Reading a nanobody interface on an imelysin-like protein

The surface this nanobody covers is almost all helix, with greasy methionine and leucine side chains set among acidic and amide groups. It belongs to an imelysin-like domain-containing protein from Caulobacterales. Every structure and outcome here comes from prediction, and no binding was measured.

Target: MHVEDDQIVAADALAWWDPNVLIAANIVPATGLATDYLNVFNEAVMLFGLLGDMPDMIDELRQWEPLTYEQHFARSGFQAKELAILAYQNADPAIKAPFDALSQSTCDLLQTAIGTAQSLITAGSPLDDFIAETTMALQSAIMELDGMVHGGTAGGQDDIDALFD

Starting nanobody: QVKLQQSGGGLVQPGGSLRLSCAASESITYGSATGWYRQAPGNQRELVATILSSGRAYYADSVKGRFTISRDNAKNTVYLQMNNLEPGDTAVYYCNLMPFSSPGLLYTYWGQGTQVTVSS

Structure prediction before any mutation:
Amino acid sequence: MHVEDDQIVAADALAWWDPNVLIAANIVPATGLATDYLNVFNEAVMLFGLLGDMPDMIDELRQWEPLTYEQHFARSGFQAKELAILAYQNADPAIKAPFDALSQSTCDLLQTAIGTAQSLITAGSPLDDFIAETTMALQSAIMELDGMVHGGTAGGQDDIDALFD
Amino acid sequence: QVKLQQSGGGLVQPGGSLRLSCAASESITYGSATGWYRQAPGNQRELVATILSSGRAYYADSVKGRFTISRDNAKNTVYLQMNNLEPGDTAVYYCNLMPFSSPGLLYTYWGQGTQVTVSS
């Protein structure tokens, strides 16, 4: 027997509409989105950064998988993952649609970049310029995604200063 | 902001062992990478070991088989077990943390450094 709409039944038990419940779960009430999803991309950027110091890191990058928002939370140990998925499913389409589109294009960029990195390694070609360009493009996309999660607020000077600690 | 407090290190004879610790002031959960770098006088800082959120660890060739990185998420602490130490391992060792807290700008937090000296 398959449990039809099991997620919908669990959704009715969760107070996805309550801002205090969302805040407690690290979900932004204005958008219904959580920045935790962005860790899918931040992990890949981190691995690209390490690739210059340890080329063997390409093995980890080749295992990186693009995940949709729902796939990320469904597979994660995020404690409020069912609430995160429900809030996303009920998010304003005017927020959700551009967020999903940029998420997909960022996944596509990463998949292409991993293939390119492997080709450069195989050819014995320098990696540093490619890593810098790729990291910059990914960070820009992630910053825009974060802005969408928070309703137009991106990291600022404090984020930049923290990079130079 | 995350603070990294290092402990361990010191003077040891060749063939000896040391364990370095790096305690983070906040949770070091999934989506983070932590690692150890070292810098000997006159040299560039080099990556020694890193442990990924998956628990998978990577090592510089010069330390493979001798060093082990590990992570205790309950204590928010990363360890570097250094065995069969050689004079070439003499350096200041720094832990780092790359949390995924702010997209677009990867934050790297560094510990204060711990001197390891291997001499006869």
């Amino acid at each position: 027997m398959h449990v039809e709409d099991d997620q919908i039944v669990a959704a009715d038990a969760l107070a996805w509409w309550d801002p205090n419940v969302l805040i407690a779960a690290n979900i932004v009430p204005a958008t219904g989105l959580a920045t935790d999803y962005l860790n899918v991309f931040n992990e890949a950027v981190m691995l690209f950064g390490l690739l210059g110091d340890m080329p063997d890191m390409i093995d980890e990058l080749r295992q990186w998988e693009p995940l949709t928002y729902e796939q990320h939370f469904a597979r994660s140990g995020f404690q409020a993952k069912e609430l995160a998925i429900l809030a996303y499913q009920n998010a304003d389409p005017a927020i959700k649609a551009p967020f999903d589109a940029l998420s997909q294009s960022t996944c596509d960029l990463l998949q292409t970049a991993i293939g390119t990195a492997q080709s450069l390694i195989t050819a014995g070609s320098p990696l540093d310029d490619f890593i810098a360009e790729t990291t910059m493009a990914l960070q820009s996309a992630i910053m825009e995604l974060d802005g969408m999660v928070h309703g137009g607020t991106a990291g600022g000077q404090d984020d930049i200063d923290a990079l130079f600690d | 902001q995350v603070k990294l407090q290092q402990s361990g290190g010191g003077l040891v004879q060749p063939g000896g062992s040391l364990r370095l610790s790096c305690a983070a002031s906040e949770s070091i959960t999934y989506g983070s990478a932590t690692g150890w770098y070292r810098q000997a006088p006159g040299n560039q800082r080099e990556l020694v070991a890193t442990i990924l959120s998956s628990g998978r660890a990577y090592y510089a060739d010069s330390v493979k088989g001798r060093f082990t990185i590990s992570r205790d998420n309950a204590k928010n602490t990363v360890y570097l077990q250094m065995n069969n130490l050689e004079p070439g391992d003499t350096a200041v060792y720094y832990c780092n943390l790359m949390p995924f807290s702010s997209p677009g700008l990867l934050y790297t937090y560094w510990g204060q450094g711990t001197q390891v000296t291997v001499s006869s």

Numbering runs sequentially along each chain and follows no antibody scheme. Changes are always in the binder, and each design is built on and compared with the incumbent, the best design so far.

At the start, the binder's CDR2 loop lies over target L47, M57 and E60, while CDR3 reaches from target N39 and M46 to D146. In the framework, binder L47 rests against target D53 and M54, and binder K64 forms a salt bridge with target D56.

Design 1. What do A33Y in CDR1, L52P in CDR2 and P103F in CDR3 do together? Result: the predicted effect is about neutral, and the incumbent stays. Tyrosine extends position 33's reach from target M46 to L47 and L50, and proline keeps the leucine's contacts. The binder shifts, however: F103 leaves target M143 and D146 for N26, and binder F100 loses its backbone hydrogen bond to target N42. Gains and losses may cancel.

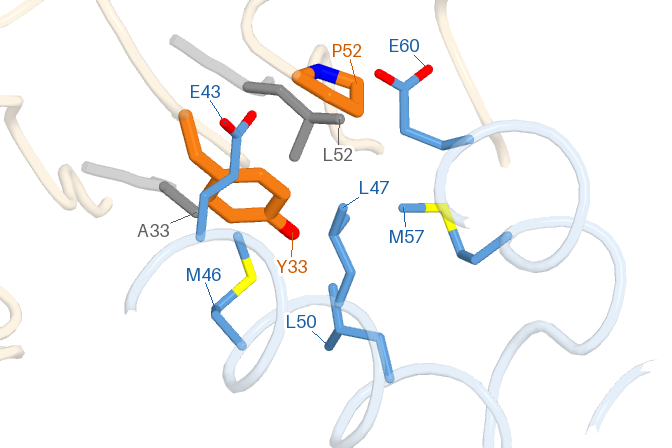
L52P and A33Y, old side chains in gray and new in orange, with target residues including M46, L47, L50 and E60 in blue. Each close-up shows one of several predicted models, with close polar atoms joined by dashes; the text goes by what most predictions agree on, which may be fewer bonds.

Design 2. How does the binder fare with R56L in CDR2 and Y107G and Y109F in CDR3? Result: it ranks far lower and cannot be placed reliably on the target. Binder R56 had a salt bridge with target E60 and a hydrogen bond to Q63, neither possible for leucine. The tyrosines had no steady target contact but may support the loop, so the arginine is only a suspect.

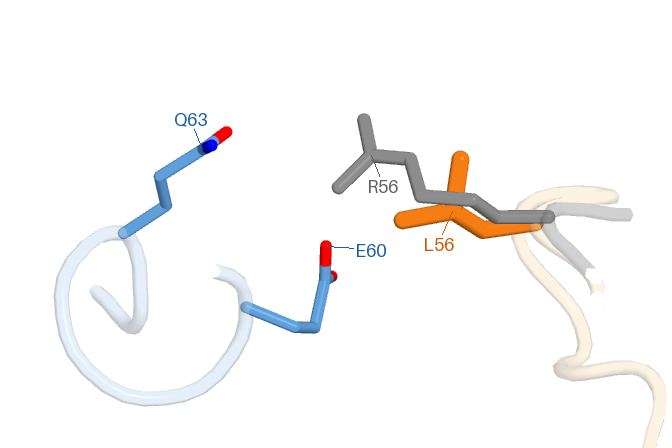
R56L beside target E60 and Q63.

Design 3. What follows from S54N and Y58D in CDR2, with F100I in CDR3? Result: the predicted effect is strongly negative, leaving no dependable binding position. Binder Y58 lay against target M57 and E60, and binder F100 against target N39, N42, E43 and M46; position 54 had no steady partner. Removing both rings and bringing a negative charge near target E60 could each contribute.

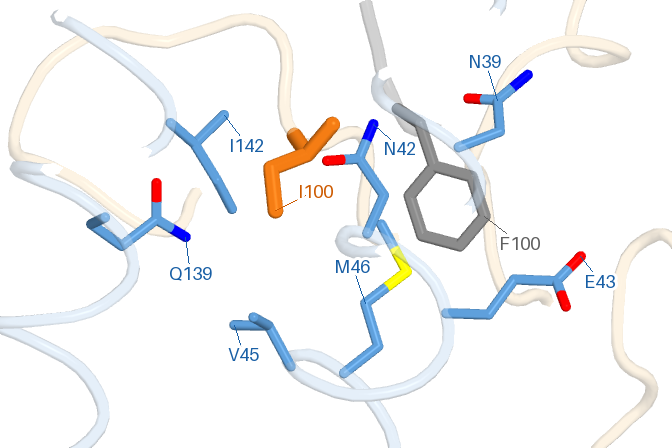
F100I with target N39, N42, E43 and M46.

Design 4. What about Y58F alone? Result: the design ranks level with the incumbent and is not kept. Phenylalanine gives up the hydrogen bond to target E60 but still lies against M57 and E60. The hydroxyl appears dispensable while the ring remains.

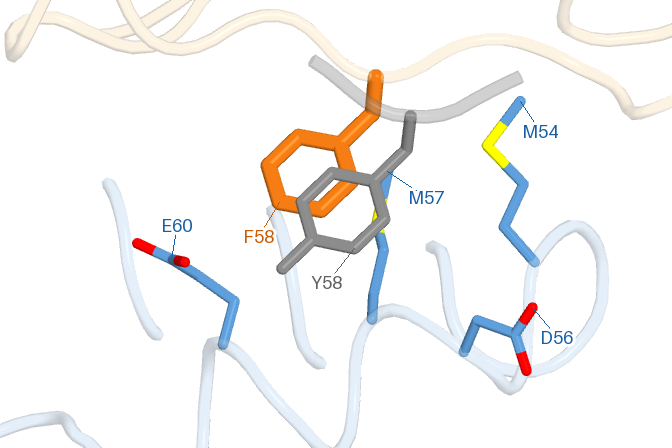
Y58F with target M54, D56, M57 and E60.

Design 5. How do F100Y, P103Q and L106Y in CDR3 compare? Result: they are predicted to weaken binding. The binder shifts, and position 100 trades its seat on target N42, E43 and M46 for glancing contact with T35, D36 and N39. Binder Q103 only grazes target D146. Binder Y106 gains target M143, apparently too little compensation, though no single change can be blamed.

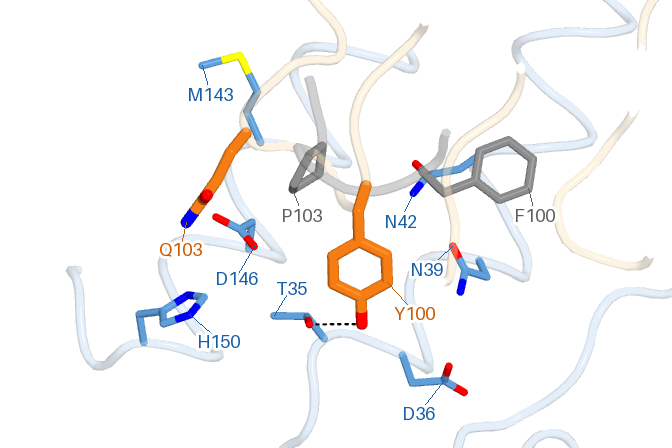
F100Y and P103Q with target residues including D36, N39, N42 and D146.

Design 6. What happens with Y59A in CDR2 and G104R and T108I in CDR3? Result: the rank is essentially unchanged, so the incumbent stays. Position 59 brushes target M54 before and after, position 104 moves its faint contact from target Q139 and I142 to M143, and position 108 has no steady partner. All are peripheral, which may explain the tolerance.

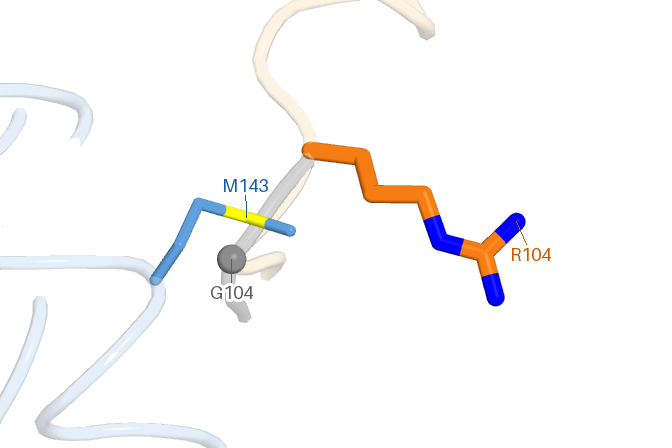
G104R near target M143, with the old binder laid onto the new pose.

Design 7. What comes of L52N, R56N and Y58N, all in CDR2? Result: the design underperforms badly in silico, and its placement is uncertain. All the original side chains met target E60, with the leucine also covering target L47 and the tyrosine target M57. Short, polar asparagines probably replace neither that greasy cover nor the arginine's charge.

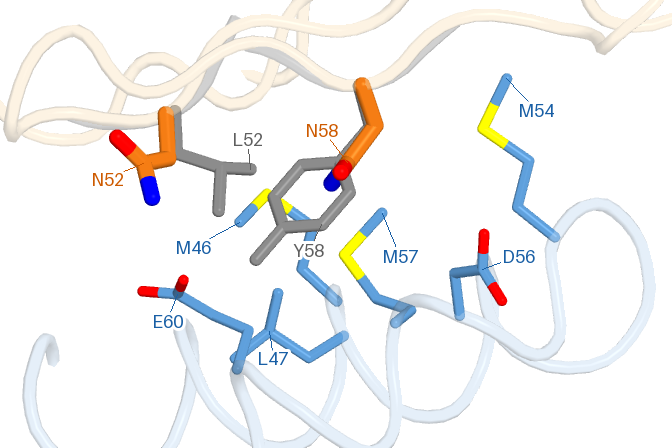
Y58N and L52N near target L47, M57 and E60, with the variant laid onto the earlier design's pose.

Design 8. What does L105R do in CDR3? Result: predicted binding is about the same, and the change is dropped. Leucine only skimmed target Q139 and M143, and arginine finds no lasting partner. In this loop arrangement, there seems little to lose.

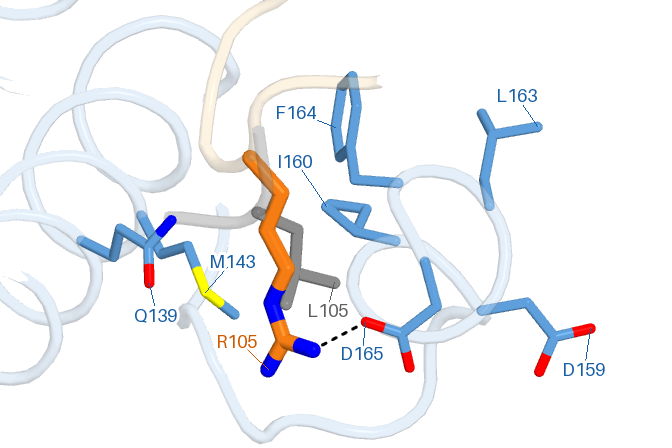
L105R with target residues including Q139, M143 and L163.

Design 9. How do A33K, S53F and L106G fare, spread across the three loops? Result: the design ranks much lower, with no trustworthy model of the complex. Binder A33 sat against target M46, an unpromising neighbour for a charge. Binder S53 and L106 lightly touched target E43 and Q139, respectively. Added bulk at 53 or flexibility at 106 could also be responsible.

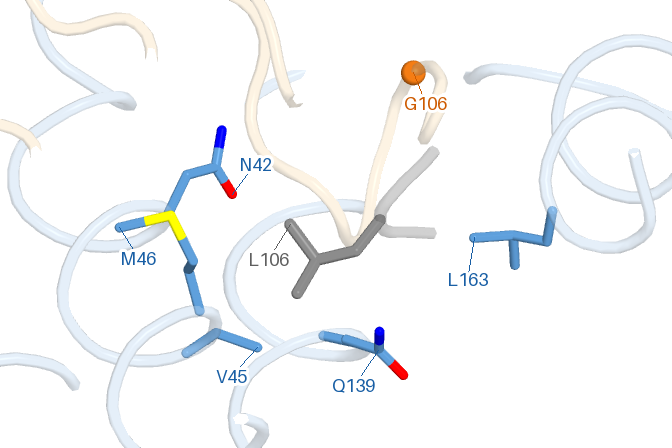
L106G near target V45, M46 and Q139, with the variant laid onto the earlier design's pose.

Design 10. What is the effect of A33L, F100Y and L106F? Result: the design is predicted to bind more tightly and becomes the incumbent. Binder L33 reaches target L47 as well as M46, binder F106 settles against target Q139, and binder T50 now meets target M57. Unlike in design 5, Y100 stays on target N42, E43 and M46, keeping the backbone hydrogen bond. Fuller hydrophobic packing plausibly helps, but the credit is shared.

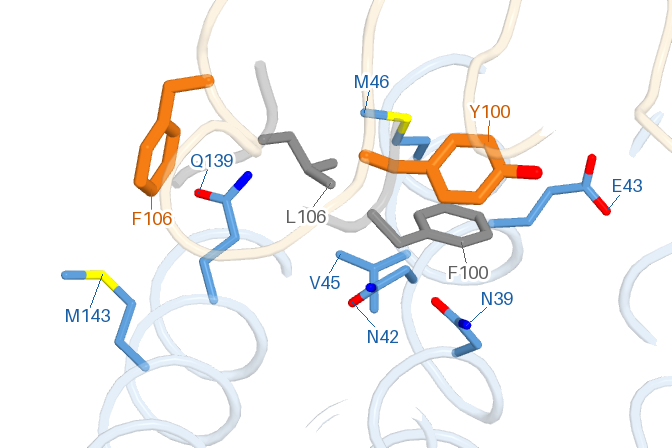
F100Y and L106F with target N42, E43, M46 and Q139.

Design 11. What does T50S, the removal of a methyl group in CDR2, do? Result: the predicted effect is negative. Threonine rested against target M57, whereas serine barely reaches target L50 and M57. Binder Y58 also loses its hydrogen bond to target E60. The methyl probably fills a small hydrophobic gap.

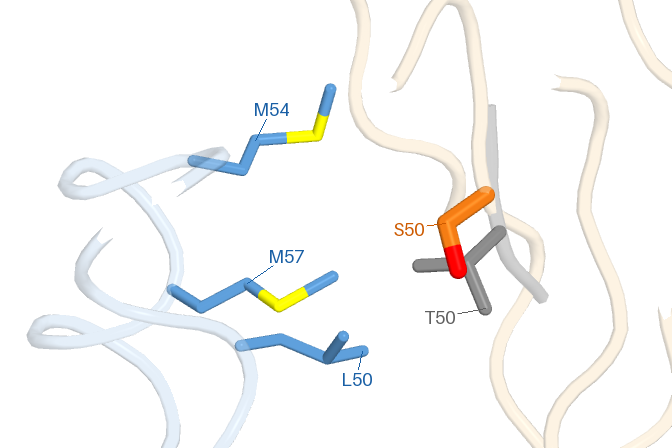
T50S with target L50, M54 and M57.

Design 12. And S53W, in the same loop? Result: it underperforms in silico. In the incumbent, binder S53 hydrogen-bonds to target E43 through both backbone and side chain. Tryptophan keeps only the backbone bond, suggesting that a small hydroxyl suits this carboxylate better than a large ring.

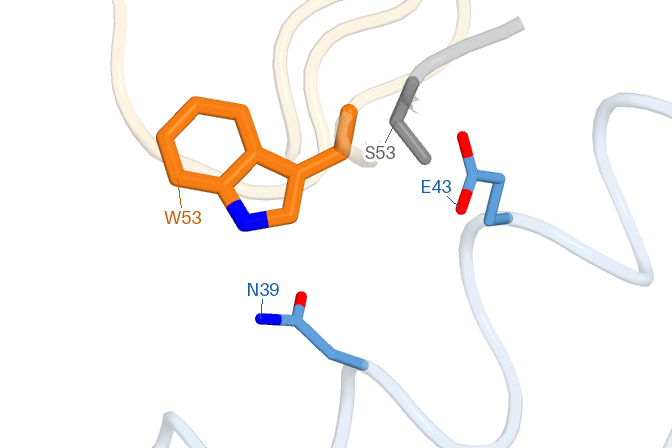
S53W with target N39 and E43.

Design 13. What follows from L52D, S53G and Y100F? Result: the design ranks far lower, and no reliable placement emerges. Aspartate puts a negative charge where leucine covered target L47 and E60, and glycine removes the hydroxyl that bonded to target E43. Phenylalanine at 100 sat well in the starting design, so the CDR2 changes are likelier causes.

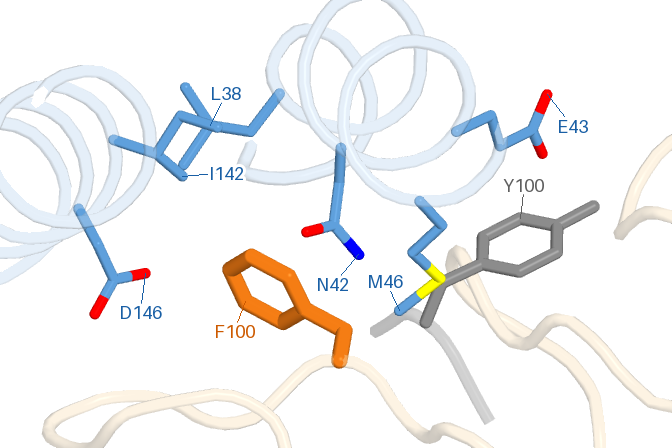
Y100F with target residues including N42, E43 and M46.

Design 14. What does G104N do in CDR3? Result: it is predicted to strengthen binding and is carried forward. Neither residue holds a steady target contact, so the effect looks indirect. Binder L52 gains contact with target E43, binder Y100 hydrogen-bonds to that same glutamate, and binder F106 reaches target I142. Asparagine may favor a loop shape that seats these residues better.

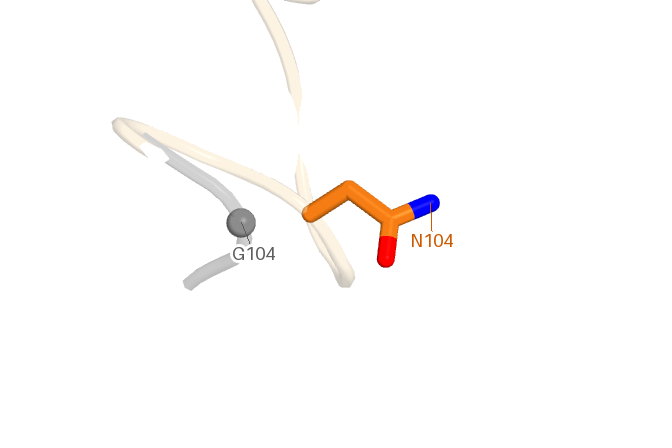
G104N, with no target residue close enough to be drawn.

Design 15. How do G31N in CDR1, L52T in CDR2 and P99N in CDR3 compare? Result: the design ranks about level, and the incumbent stays. Binder N31 and N99 only graze the target, while binder T52 keeps target L47 and E60 but loses E43. Binder Y100 exchanges its hydrogen bonds for contact with target L38 and I142, and binder T50 leaves target M57. This looks like an even trade.

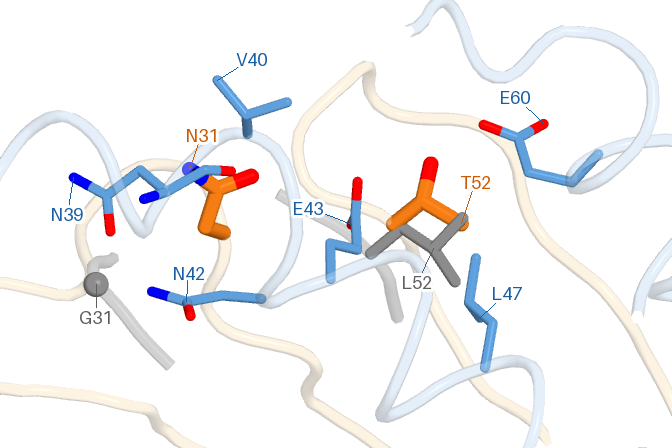
L52T and G31N with target residues including N39, E43, L47 and E60.

Design 16. What about G31N and Y58F with S102D in CDR3? Result: this design outperforms the incumbent in silico and replaces it. Position 31 has no steady contact, position 58 keeps its packing without the bond to target E60, and position 102 loses its hydrogen bond to target D146. These contacts do not explain the gain, but a rearranged CDR3 might. Binder P103 gains a backbone hydrogen bond to target Q139 and binder L105 settles onto target V45 and M46, while binder F106 leaves target Q139 and I142.

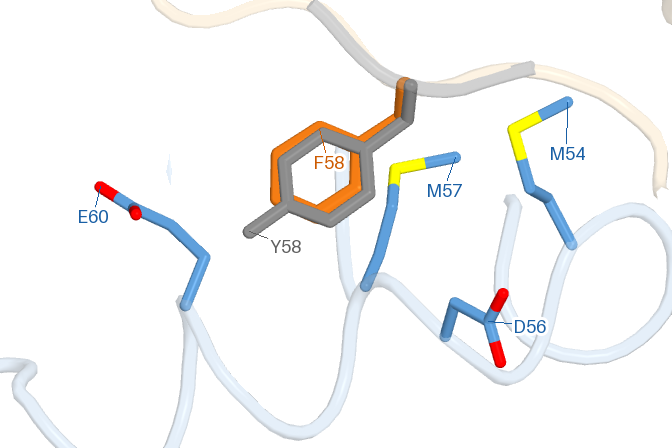
Y58F with target M54, D56, M57 and E60.

Design 17. What does P103Y do in this CDR3? Result: the binder is predicted to bind more weakly. Proline lay against target D146 and made a backbone hydrogen bond to Q139; tyrosine has no steady contact. Binder L105 loses target N42 and V45, and binder L52 loses target E43, although F106 regains its earlier partners. Proline may support this particular loop shape, since design 1 tolerated a ring here in a different setting.

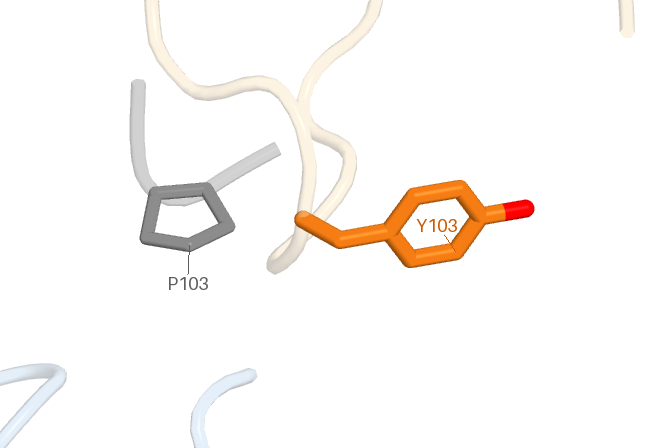
P103Y, with the old binder laid onto the new pose and no target residue close enough to be drawn.

The best overall is design 16, which carries G31N, A33L, Y58F, F100Y, S102D, G104N and L106F. It ranks far higher than the start, and its interface is predicted with confidence.

Final nanobody: QVKLQQSGGGLVQPGGSLRLSCAASESITYNSLTGWYRQAPGNQRELVATILSSGRAFYADSVKGRFTISRDNAKNTVYLQMNNLEPGDTAVYYCNLMPYSDPNLFYTYWGQGTQVTVSS

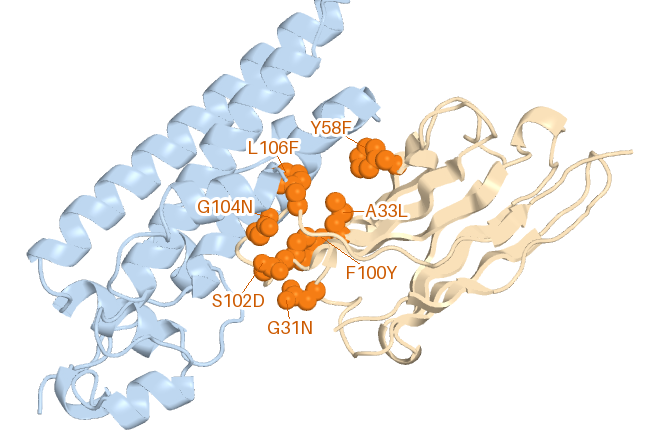
The final complex, with the target in pale blue, the binder in pale orange and side chains that differ from the start as orange spheres.

What does this target want? The predictions favor hydrophobic cover around target V45, M46 and L47, supplied by binder L33, L52, M98, Y100, L105 and F106. Over target M57, they favor an aromatic ring at binder 58, with or without a hydroxyl, and threonine over serine at binder 50.

The target's acids take polar partners. Binder S53 and Y100 hydrogen-bond to target E43, while binder R56 and K64 form salt bridges with target E60 and D56, respectively, though neither bridge is tested alone. In the final CDR3, the predictions favor proline at 103 and asparagine at 104, probably for loop shape.

They disfavor a bulky ring at binder 53 and stripping several CDR2 contacts at once. Acids at binder 52 or 58, near target E60, and lysine at binder 33 also look risky, although each appears only alongside other changes.